Client: What chemical problem does this site pose for a binder?

Consultant: The target is a phosphomevalonate dehydratase small subunit-like domain-containing protein from Pseudomonadota. Its site combines hydrophobic helical surfaces with exposed loop backbone and a charged rim. A binder must cover the greasy part without stranding polar groups away from water.

Client: Here is the target: MTRELSCHIGIGPQTEGIALVADDNFSARYDLDRIQGVFSRPQHKLYGQSYRDVILVLNTAKGGVATAWMLYEMTSRHIAPKAILLNQANTILAQGAALANMAMVDRFEEGDVTTLIKTGEHLIVNPALGRVTITSRV

And here is the starting minibinder, 68 residues long: NREEEMRLLKKLIHKFLMKVVKETEGKSDEEKDKIADKIAKEFRKDAIKLMKENGINKESYKFELELD

In silico complex, binder last:
Amino acid sequence: MTRELSCHIGIGPQTEGIALVADDNFSARYDLDRIQGVFSRPQHKLYGQSYRDVILVLNTAKGGVATAWMLYEMTSRHIAPKAILLNQANTILAQGAALANMAMVDRFEEGDVTTLIKTGEHLIVNPALGRVTITSRV
Amino acid sequence: NREEEMRLLKKLIHKFLMKVVKETEGKSDEEKDKIADKIAKEFRKDAIKLMKENGINKESYKFELELD
């Protein structure tokens, strides 16, 4: 069974992968160990989980200019998510995603994206069309 | 107008990102973080100055700019 979600036109290429979802925020500087590729802050709901090659689905972006640069740096080392889906991004993070050529979308018509997608679902993210397709797996 | 305010900051953010990329090339992970933090401090000073010059309330961007 396939579902489609609509969002604002975003940044980066079409990509696909497995969702990793939490009702929590994103800060590459504070939430991640960029060497191990895992969520490293104990208070984060995804603590201990690998973000490598997943599609992150989180609430909002926290953090500043260092996080934007870190998207580029982690992508250049291939220890990065494939995409980041948010309820609300910010301009600094969007510029970091553009620099990294990382797919990023926000502001879903259907509501809180962290409730619309479950961890383990397969997604096709098309930022240019403002569309996320959820394909049935498992 | 938040859209116009972000347009003013976009150039400064781009300049910051390009400077960090250039100065961190070939550095160790620890050195990269130190360099990025130093340049981020310079960027925040420049952003605050730009906002003052244009009548923009810096508290509106406290989260995005990592203002203390």
């Amino acid at each position: 069974m396939t579902r489609e979600l609509s969002c604002h036109i975003g940044i980066g290429p079409q990509t696909e992968g497995i969702a990793l979802v939490a009702d929590d925020n994103f800060s590459a500087r504070y939430d991640l160990d960029r060497i191990q590729g895992v969520f490293s802050r104990p208070q984060h709901k995804l603590y201990g989980q690998s973000y490598r090659d997943v599609i992150l689905v989180l609430n909002t972006a926290k953090g500043g200019v260092a996080t934007a640069w870190m998207l580029y740096e982690m992508t250049s080392r291939h220890i990065a998510p494939k995409a980041i889906l948010l309820n609300q991004a910010n301009t600094i993070l969007a510029q970091g995603a553009a620099l990294a050529n990382m797919a990023m979308v926000d502001r879903f018509e259907e509501g809180d994206v962290t409730t619309l997608i479950k961890t383990g679902e397969h997604l096709i993210v098309n930022p240019a069309l403002g569309r996320v397709t959820i394909t049935s797996r498992v | 107008n938040r859209e116009e305010e972000m347009r003013l900051l976009k150039k400064l953010i781009h300049k910051f990102l390009m400077k960090v990329v250039k100065e961190t090339e070939g550095k160790s992970d620890e050195e990269k973080d130190k360099i990025a933090d130093k340049i981020a401090k310079e960027f925040r000073k420049d952003a605050i100055k730009l906002m003052k010059e244009n009548g923009i309330n810096k508290e509106s961007y406290k989260f995005e700019l990592e203002l203390d």

How do they fit together?

Consultant: All structures and outcomes here are computed, with no experimental confirmation. Binder helix 1 lays I13, F16, L17, V20 and V21 across target V65, A68, W69, Y72, I92, Q95 and L99. On helix 2, K32, D33 and D37 pair with target E73, R34 and R29, respectively. Helix 3 and the tail reach the target's loops.

Client: What happens with F43I/E66Y, in helix 2 and the tail?

Consultant: The modelled interface deteriorates. Originally, F43 rests against target V65, while E66 pairs with target R29 and hydrogen-bonds to the G64 backbone. The swaps remove a ring at one position and a charge at the other, but the variant has no reliable placement, and neither can be blamed alone.

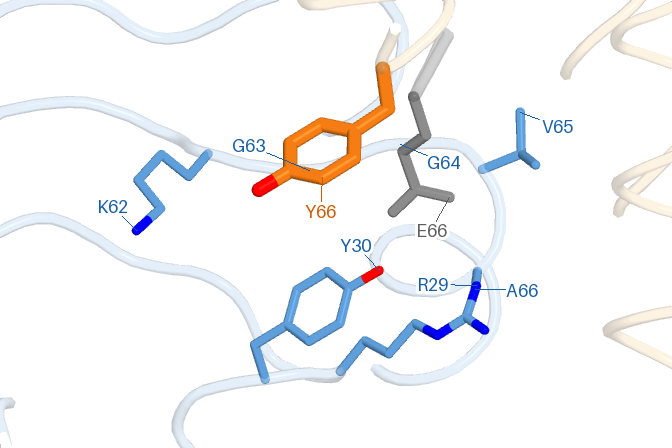
E66Y overlaid on the earlier pose near target R29 and G64, with the old side chain gray, the new one orange and target residues blue. Dashes in these pictures mark polar contacts in a single prediction; the discussion ignores those that don't recur across predictions.

Client: And I13R, in helix 1?

Consultant: It is disfavored by the calculation. Isoleucine sits against target I92 and Q95, whereas the arginine variant cannot be placed with confidence. A long, charged side chain probably suits this compact packing site poorly.

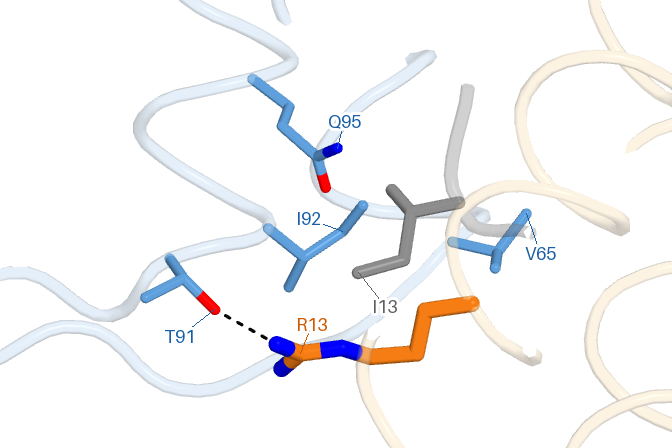
I13R beside target V65, T91, I92 and Q95.

Client: What about I13Y/E64K, in helices 1 and 3?

Consultant: The calculation disfavors the pair. Both original residues touch target I92, with I13 also meeting Q95 and E64 meeting N90. The new contacts are uncertain, so the added bulk, the reversed charge or both could be responsible.

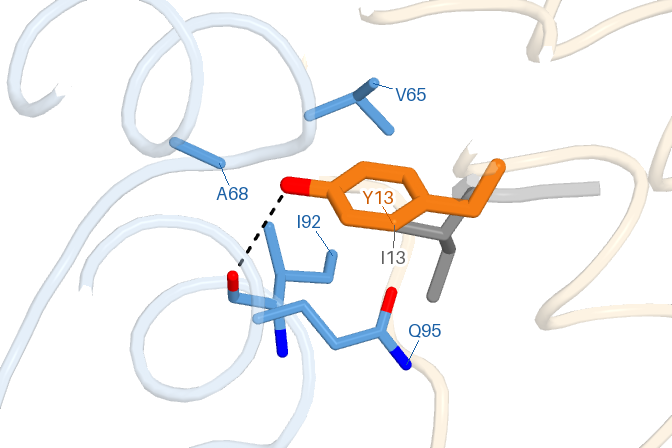
I13Y among target V65, A68, I92 and Q95.

Client: How does V21L, further along helix 1, fare?

Consultant: Here the modelled interface deteriorates. Valine leans on target Y72, and leucine yields no dependable pose. Since both are hydrophobic, I would infer that size or branching matters here.

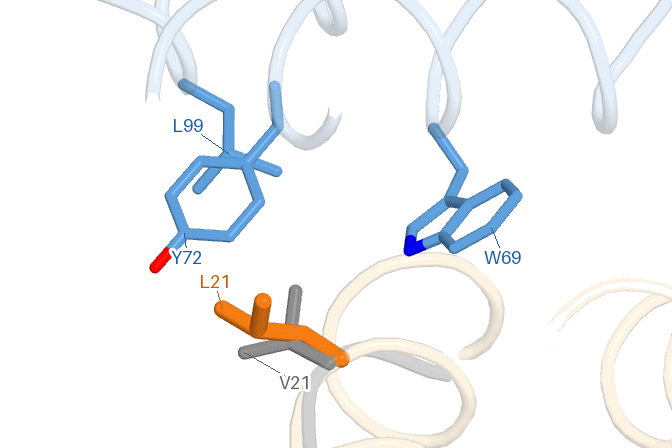
V21L overlaid on the earlier pose near target W69, Y72 and L99.

Client: What does E66R do in the tail?

Consultant: The result is about level with the running best. The binder adopts a different pose, however. Instead of meeting target R29, G63 and G64, arginine lies against A89 and T91, hydrogen-bonds to the A89 backbone and pairs with D106, near the like-charged R107. These contacts may offset those lost, but the swap is not kept.

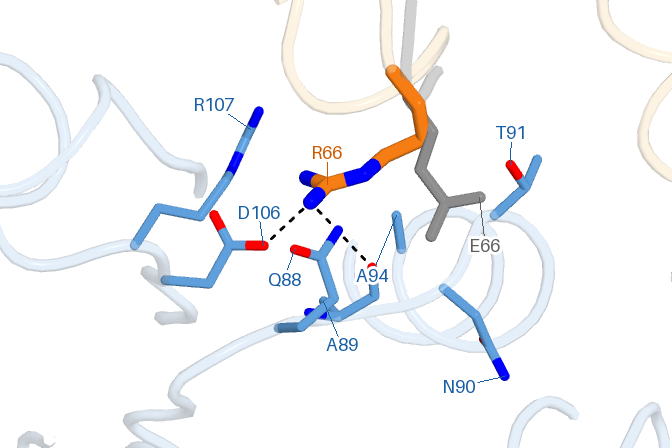
E66R near target A89, T91, D106 and R107, with the old binder overlaid on the new pose.

Client: And D37R, in helix 2?

Consultant: It makes little difference and is set aside. A salt bridge to target R29 becomes a meeting of positive charges. Elsewhere, binder F16 gains contact with target W69 as K32 loses it, and binder E64 and E66 gain contacts with target V65 and A66. Those adjustments may compensate for the expected repulsion.

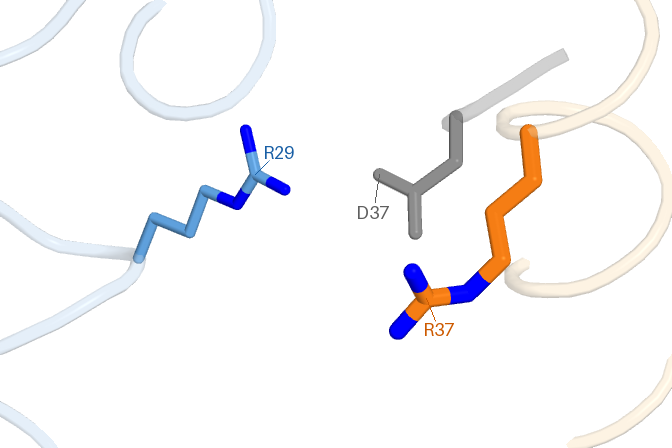
D37R beside target R29.

Client: What comes of L17I, in helix 1?

Consultant: The modelled interface holds steady, and leucine stays. Isoleucine retains target A68, W69 and L99 but gives up Q95, while binder H14 and F16 pick up target L99 and W69. The position seems to tolerate another hydrophobic shape of equal size.

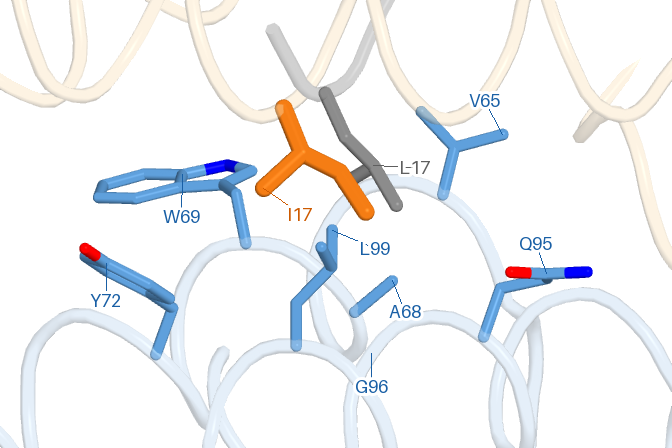
L17I among target A68, W69, Q95 and L99.

Client: And its neighbor, M18L?

Consultant: The calculation has no real preference, so methionine remains. Either side chain only grazes target L99, which probably leaves little to gain or lose.

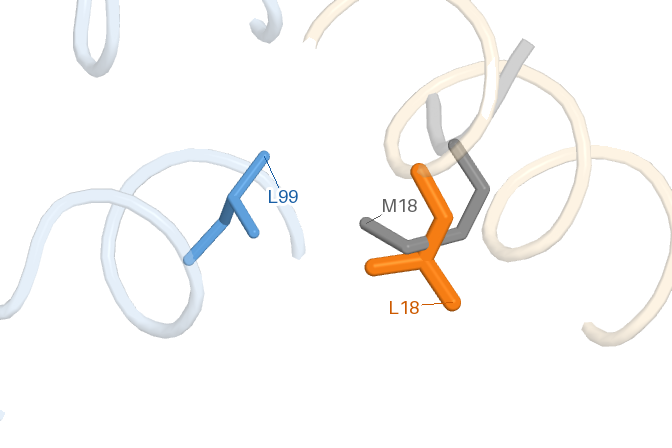
M18L beside target L99.

Client: What about L17R/F43M, in helices 1 and 2?

Consultant: This variant is disfavored by the calculation. L17 normally nestles among target A68, W69, Q95 and L99, and F43 covers target V65. No trustworthy arrangement emerges after the swaps. Burying arginine's charge is a plausible cost, though its effect cannot be separated from losing the phenyl ring.

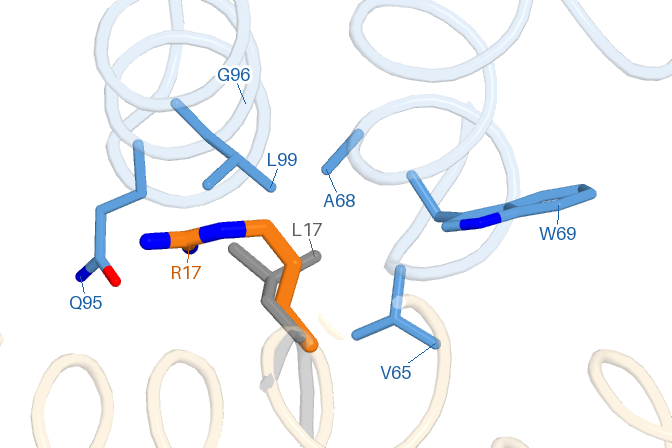
L17R overlaid on the earlier pose among target A68, W69, Q95 and L99.

Client: How does E66D, in the tail, compare?

Consultant: The modelled interface improves greatly, making this the running best. Aspartate, one methylene shorter, gives up the salt bridge to target R29. It keeps the hydrogen bond to the G64 backbone, adds one to G63 and lies against K62. Binder E64 also gains a backbone hydrogen bond with target T91. The shorter acid appears to fit this glycine-rich loop better, where the lack of side chains leaves backbone accessible.

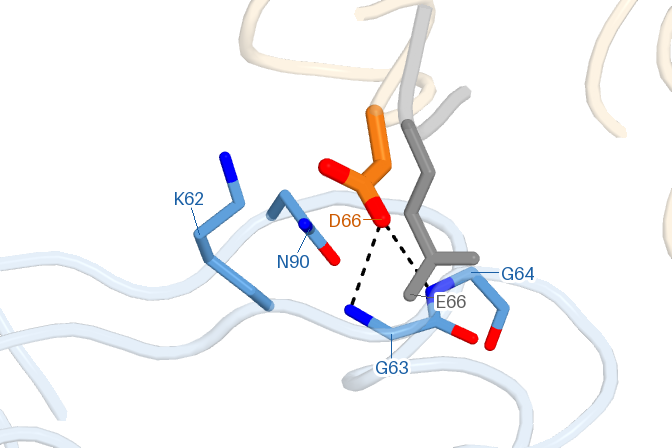
E66D near target K62, G63, G64 and N90, with the old binder overlaid on the new pose.

Client: With E66D carried forward, what does D29L/D33L do in helix 2?

Consultant: The modelled interface deteriorates sharply. In the running best, D29 pairs with target R77, despite nearby E73, and D33 pairs with target R34. Neither bridge survives: L29 touches target I35 and R77, and L33 touches W69. Binder F43 also loses target I92, and E64 loses its backbone bond to T91. Greasy contacts seem a poor substitute for this combined charge pairing.

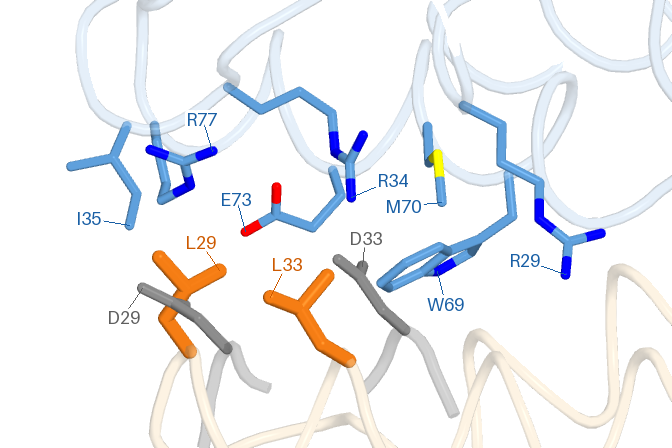
D29L/D33L near target R34, I35, W69, E73 and R77.

Client: And A36F, in the same helix?

Consultant: The calculation disfavors it. Phenylalanine touches target A66 and W69 just as alanine does, but the binder shifts. Although D66 gains a bridge to target R29, binder D37 loses its own, T24 leaves target W69, and K10 loses a hydrogen bond to target Q95. The ring probably needs more room than this spot offers.

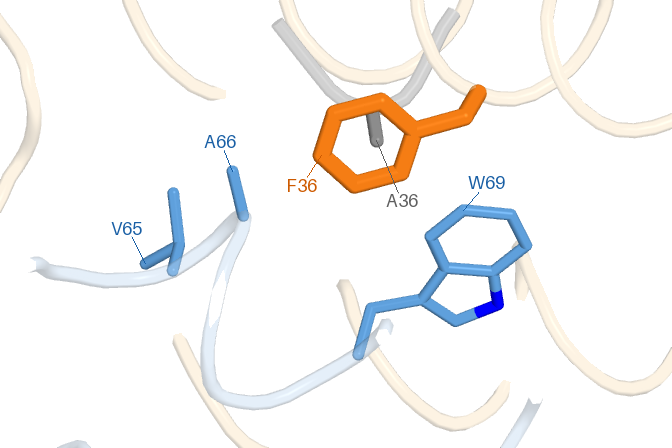
A36F beside target V65, A66 and W69.

Client: What about D29L/F63W, in helices 2 and 3?

Consultant: It comes out roughly even and is not kept. L29 trades the salt bridge with target R77 for packing against R34, I35 and R77. Where F63 lies along target Q88, A89 and N90, tryptophan merely brushes K62, G63 and G64. This hints that D33L was the costlier half of D29L/D33L, though no variant tests either swap alone.

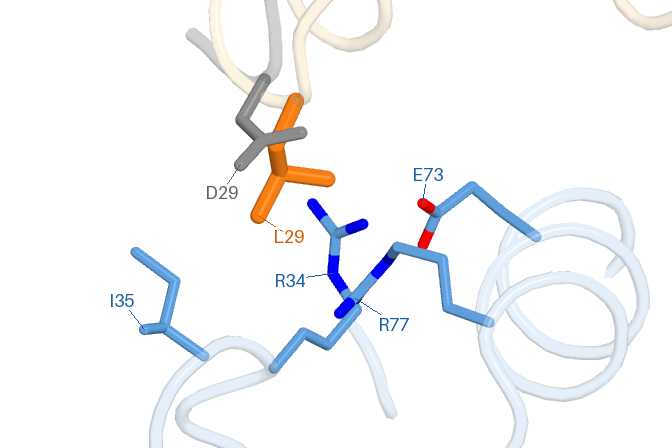
D29L among target R34, I35, E73 and R77.

Client: How does K32Y, in helix 2, turn out?

Consultant: It is strongly disfavored by the calculation. Lysine lies along target W69 and pairs with E73, close to R77. With tyrosine, the binder's position becomes uncertain. A rigid, neutral ring may be unable to replace a flexible, charged chain, but the contacts cannot say which property matters.

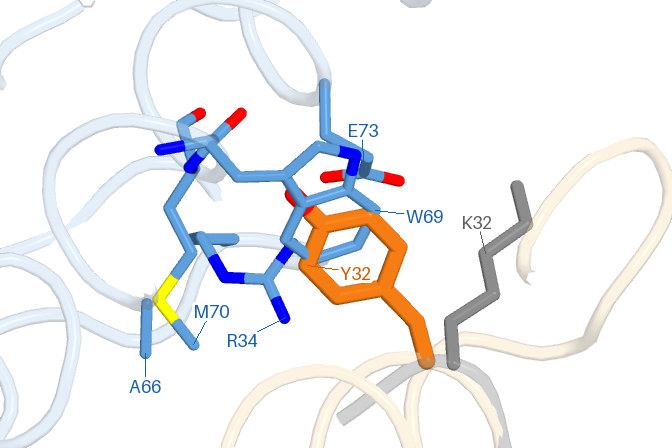
K32Y overlaid on the earlier pose near target R34, W69 and E73.

Client: And I13Y as a single swap on the running best?

Consultant: The modelled interface deteriorates badly. I13 fits against target T91, I92 and Q95, while the tyrosine variant finds no convincing pose. This time the effect belongs to I13Y alone. Together with I13R, it suggests a site that excludes large side chains with polar ends.

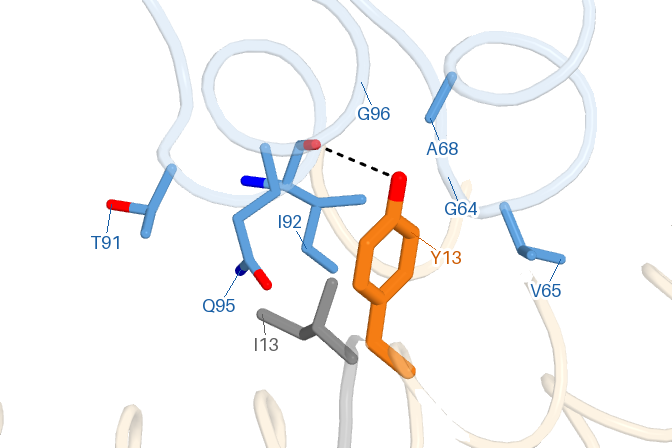
I13Y near target V65, T91, I92 and Q95.

Client: What does A40E do in helix 2?

Consultant: It is strongly favored by the calculation and joins E66D in the running best. Alanine hardly reaches target V65 and A66. Glutamate hydrogen-bonds to their backbone, lies against G64 and A66, and pairs with R29. Those backbone groups begin a target helix, where free amide NH groups typically welcome a carboxylate, which likely explains the gain. Binder L17 and F63 also extend their packing. The improvement comes despite binder K32 losing its bridge to target E73 and D66 its bond to target G63.

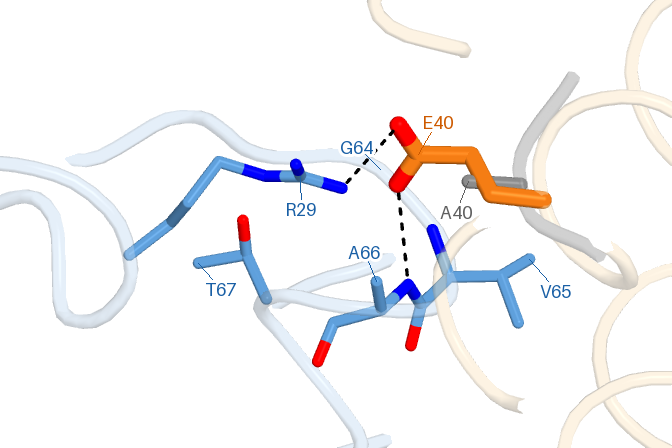
A40E beside target R29, G64, V65 and A66.

Client: What about H14N/F16H, in helix 1?

Consultant: The modelled interface improves, and both swaps enter the running best. H14 only skims target Q95, whereas asparagine hydrogen-bonds to it, as binder K10 loses its backbone bond to that residue. H16 preserves the ring contact with target V65. Binder E40 adds packing against V65, and E64 regains its backbone bond with target T91. The amide pairing is an attractive explanation, but credit cannot be divided between the swaps.

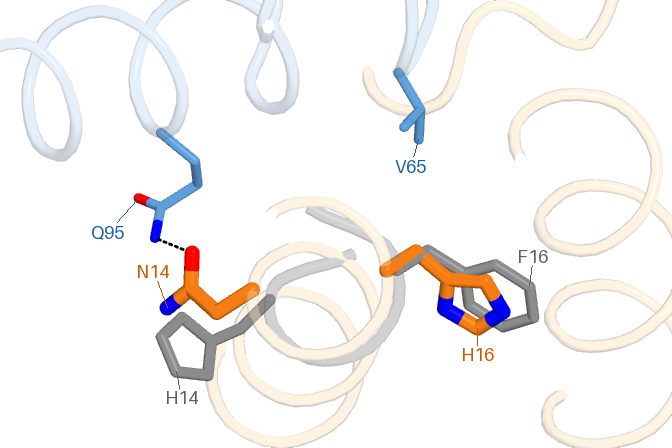
H14N/F16H beside target V65 and Q95.

Client: And D68N, at the tail's tip?

Consultant: The outcome is essentially unchanged, so aspartate stays. D68 has only glancing contact with target K62, and asparagine has no consistent partner. This side chain's charge seems to contribute little.

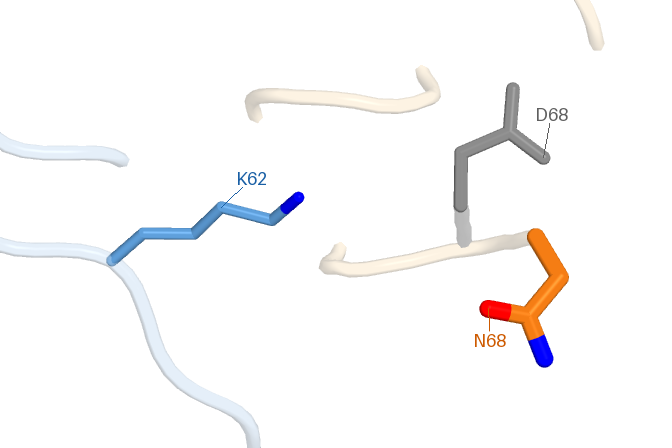
D68N near target K62.

Client: Which design is best overall?

Consultant: The one carrying H14N/F16H/A40E/E66D. Its interface is confidently predicted, and the calculation favors it greatly over the start. Its sequence is: NREEEMRLLKKLINKHLMKVVKETEGKSDEEKDKIADKIEKEFRKDAIKLMKENGINKESYKFELDLD

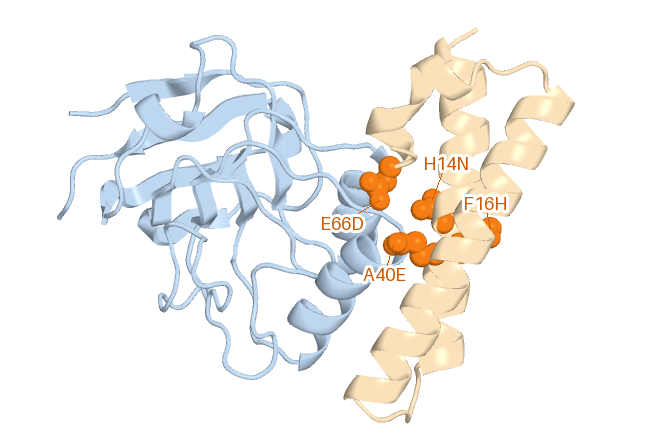
The final complex, with the target pale blue, the binder pale orange and the H14N/F16H/A40E/E66D side chains as orange spheres.

Client: So what does this target want from a binder?

Consultant: The predictions favor acids of suitable reach around the target's K62 to A66 stretch. Glutamate at binder position 40 reaches both the helix backbone and target R29, while the shorter aspartate at 66 meets target K62 and the G64 backbone.

Beside these, they favor closely fitted hydrophobic packing: binder I13 against target I92, leucine or isoleucine at 17 against A68 and W69, valine at 21 against Y72, and a small alanine at 36. Binder F43 and F63 add aromatic contacts, though neither is tested alone. N14 and H16 are favored as a pair, facing target Q95 and V65. At the rim, the predictions support keeping binder K32 and, less certainly, D33 opposite target R34.

They argue against extra bulk at binder positions 13, 21 and 36, tyrosine at 32, replacing both acids at 29 and 33 with leucine, and probably a charge at 17.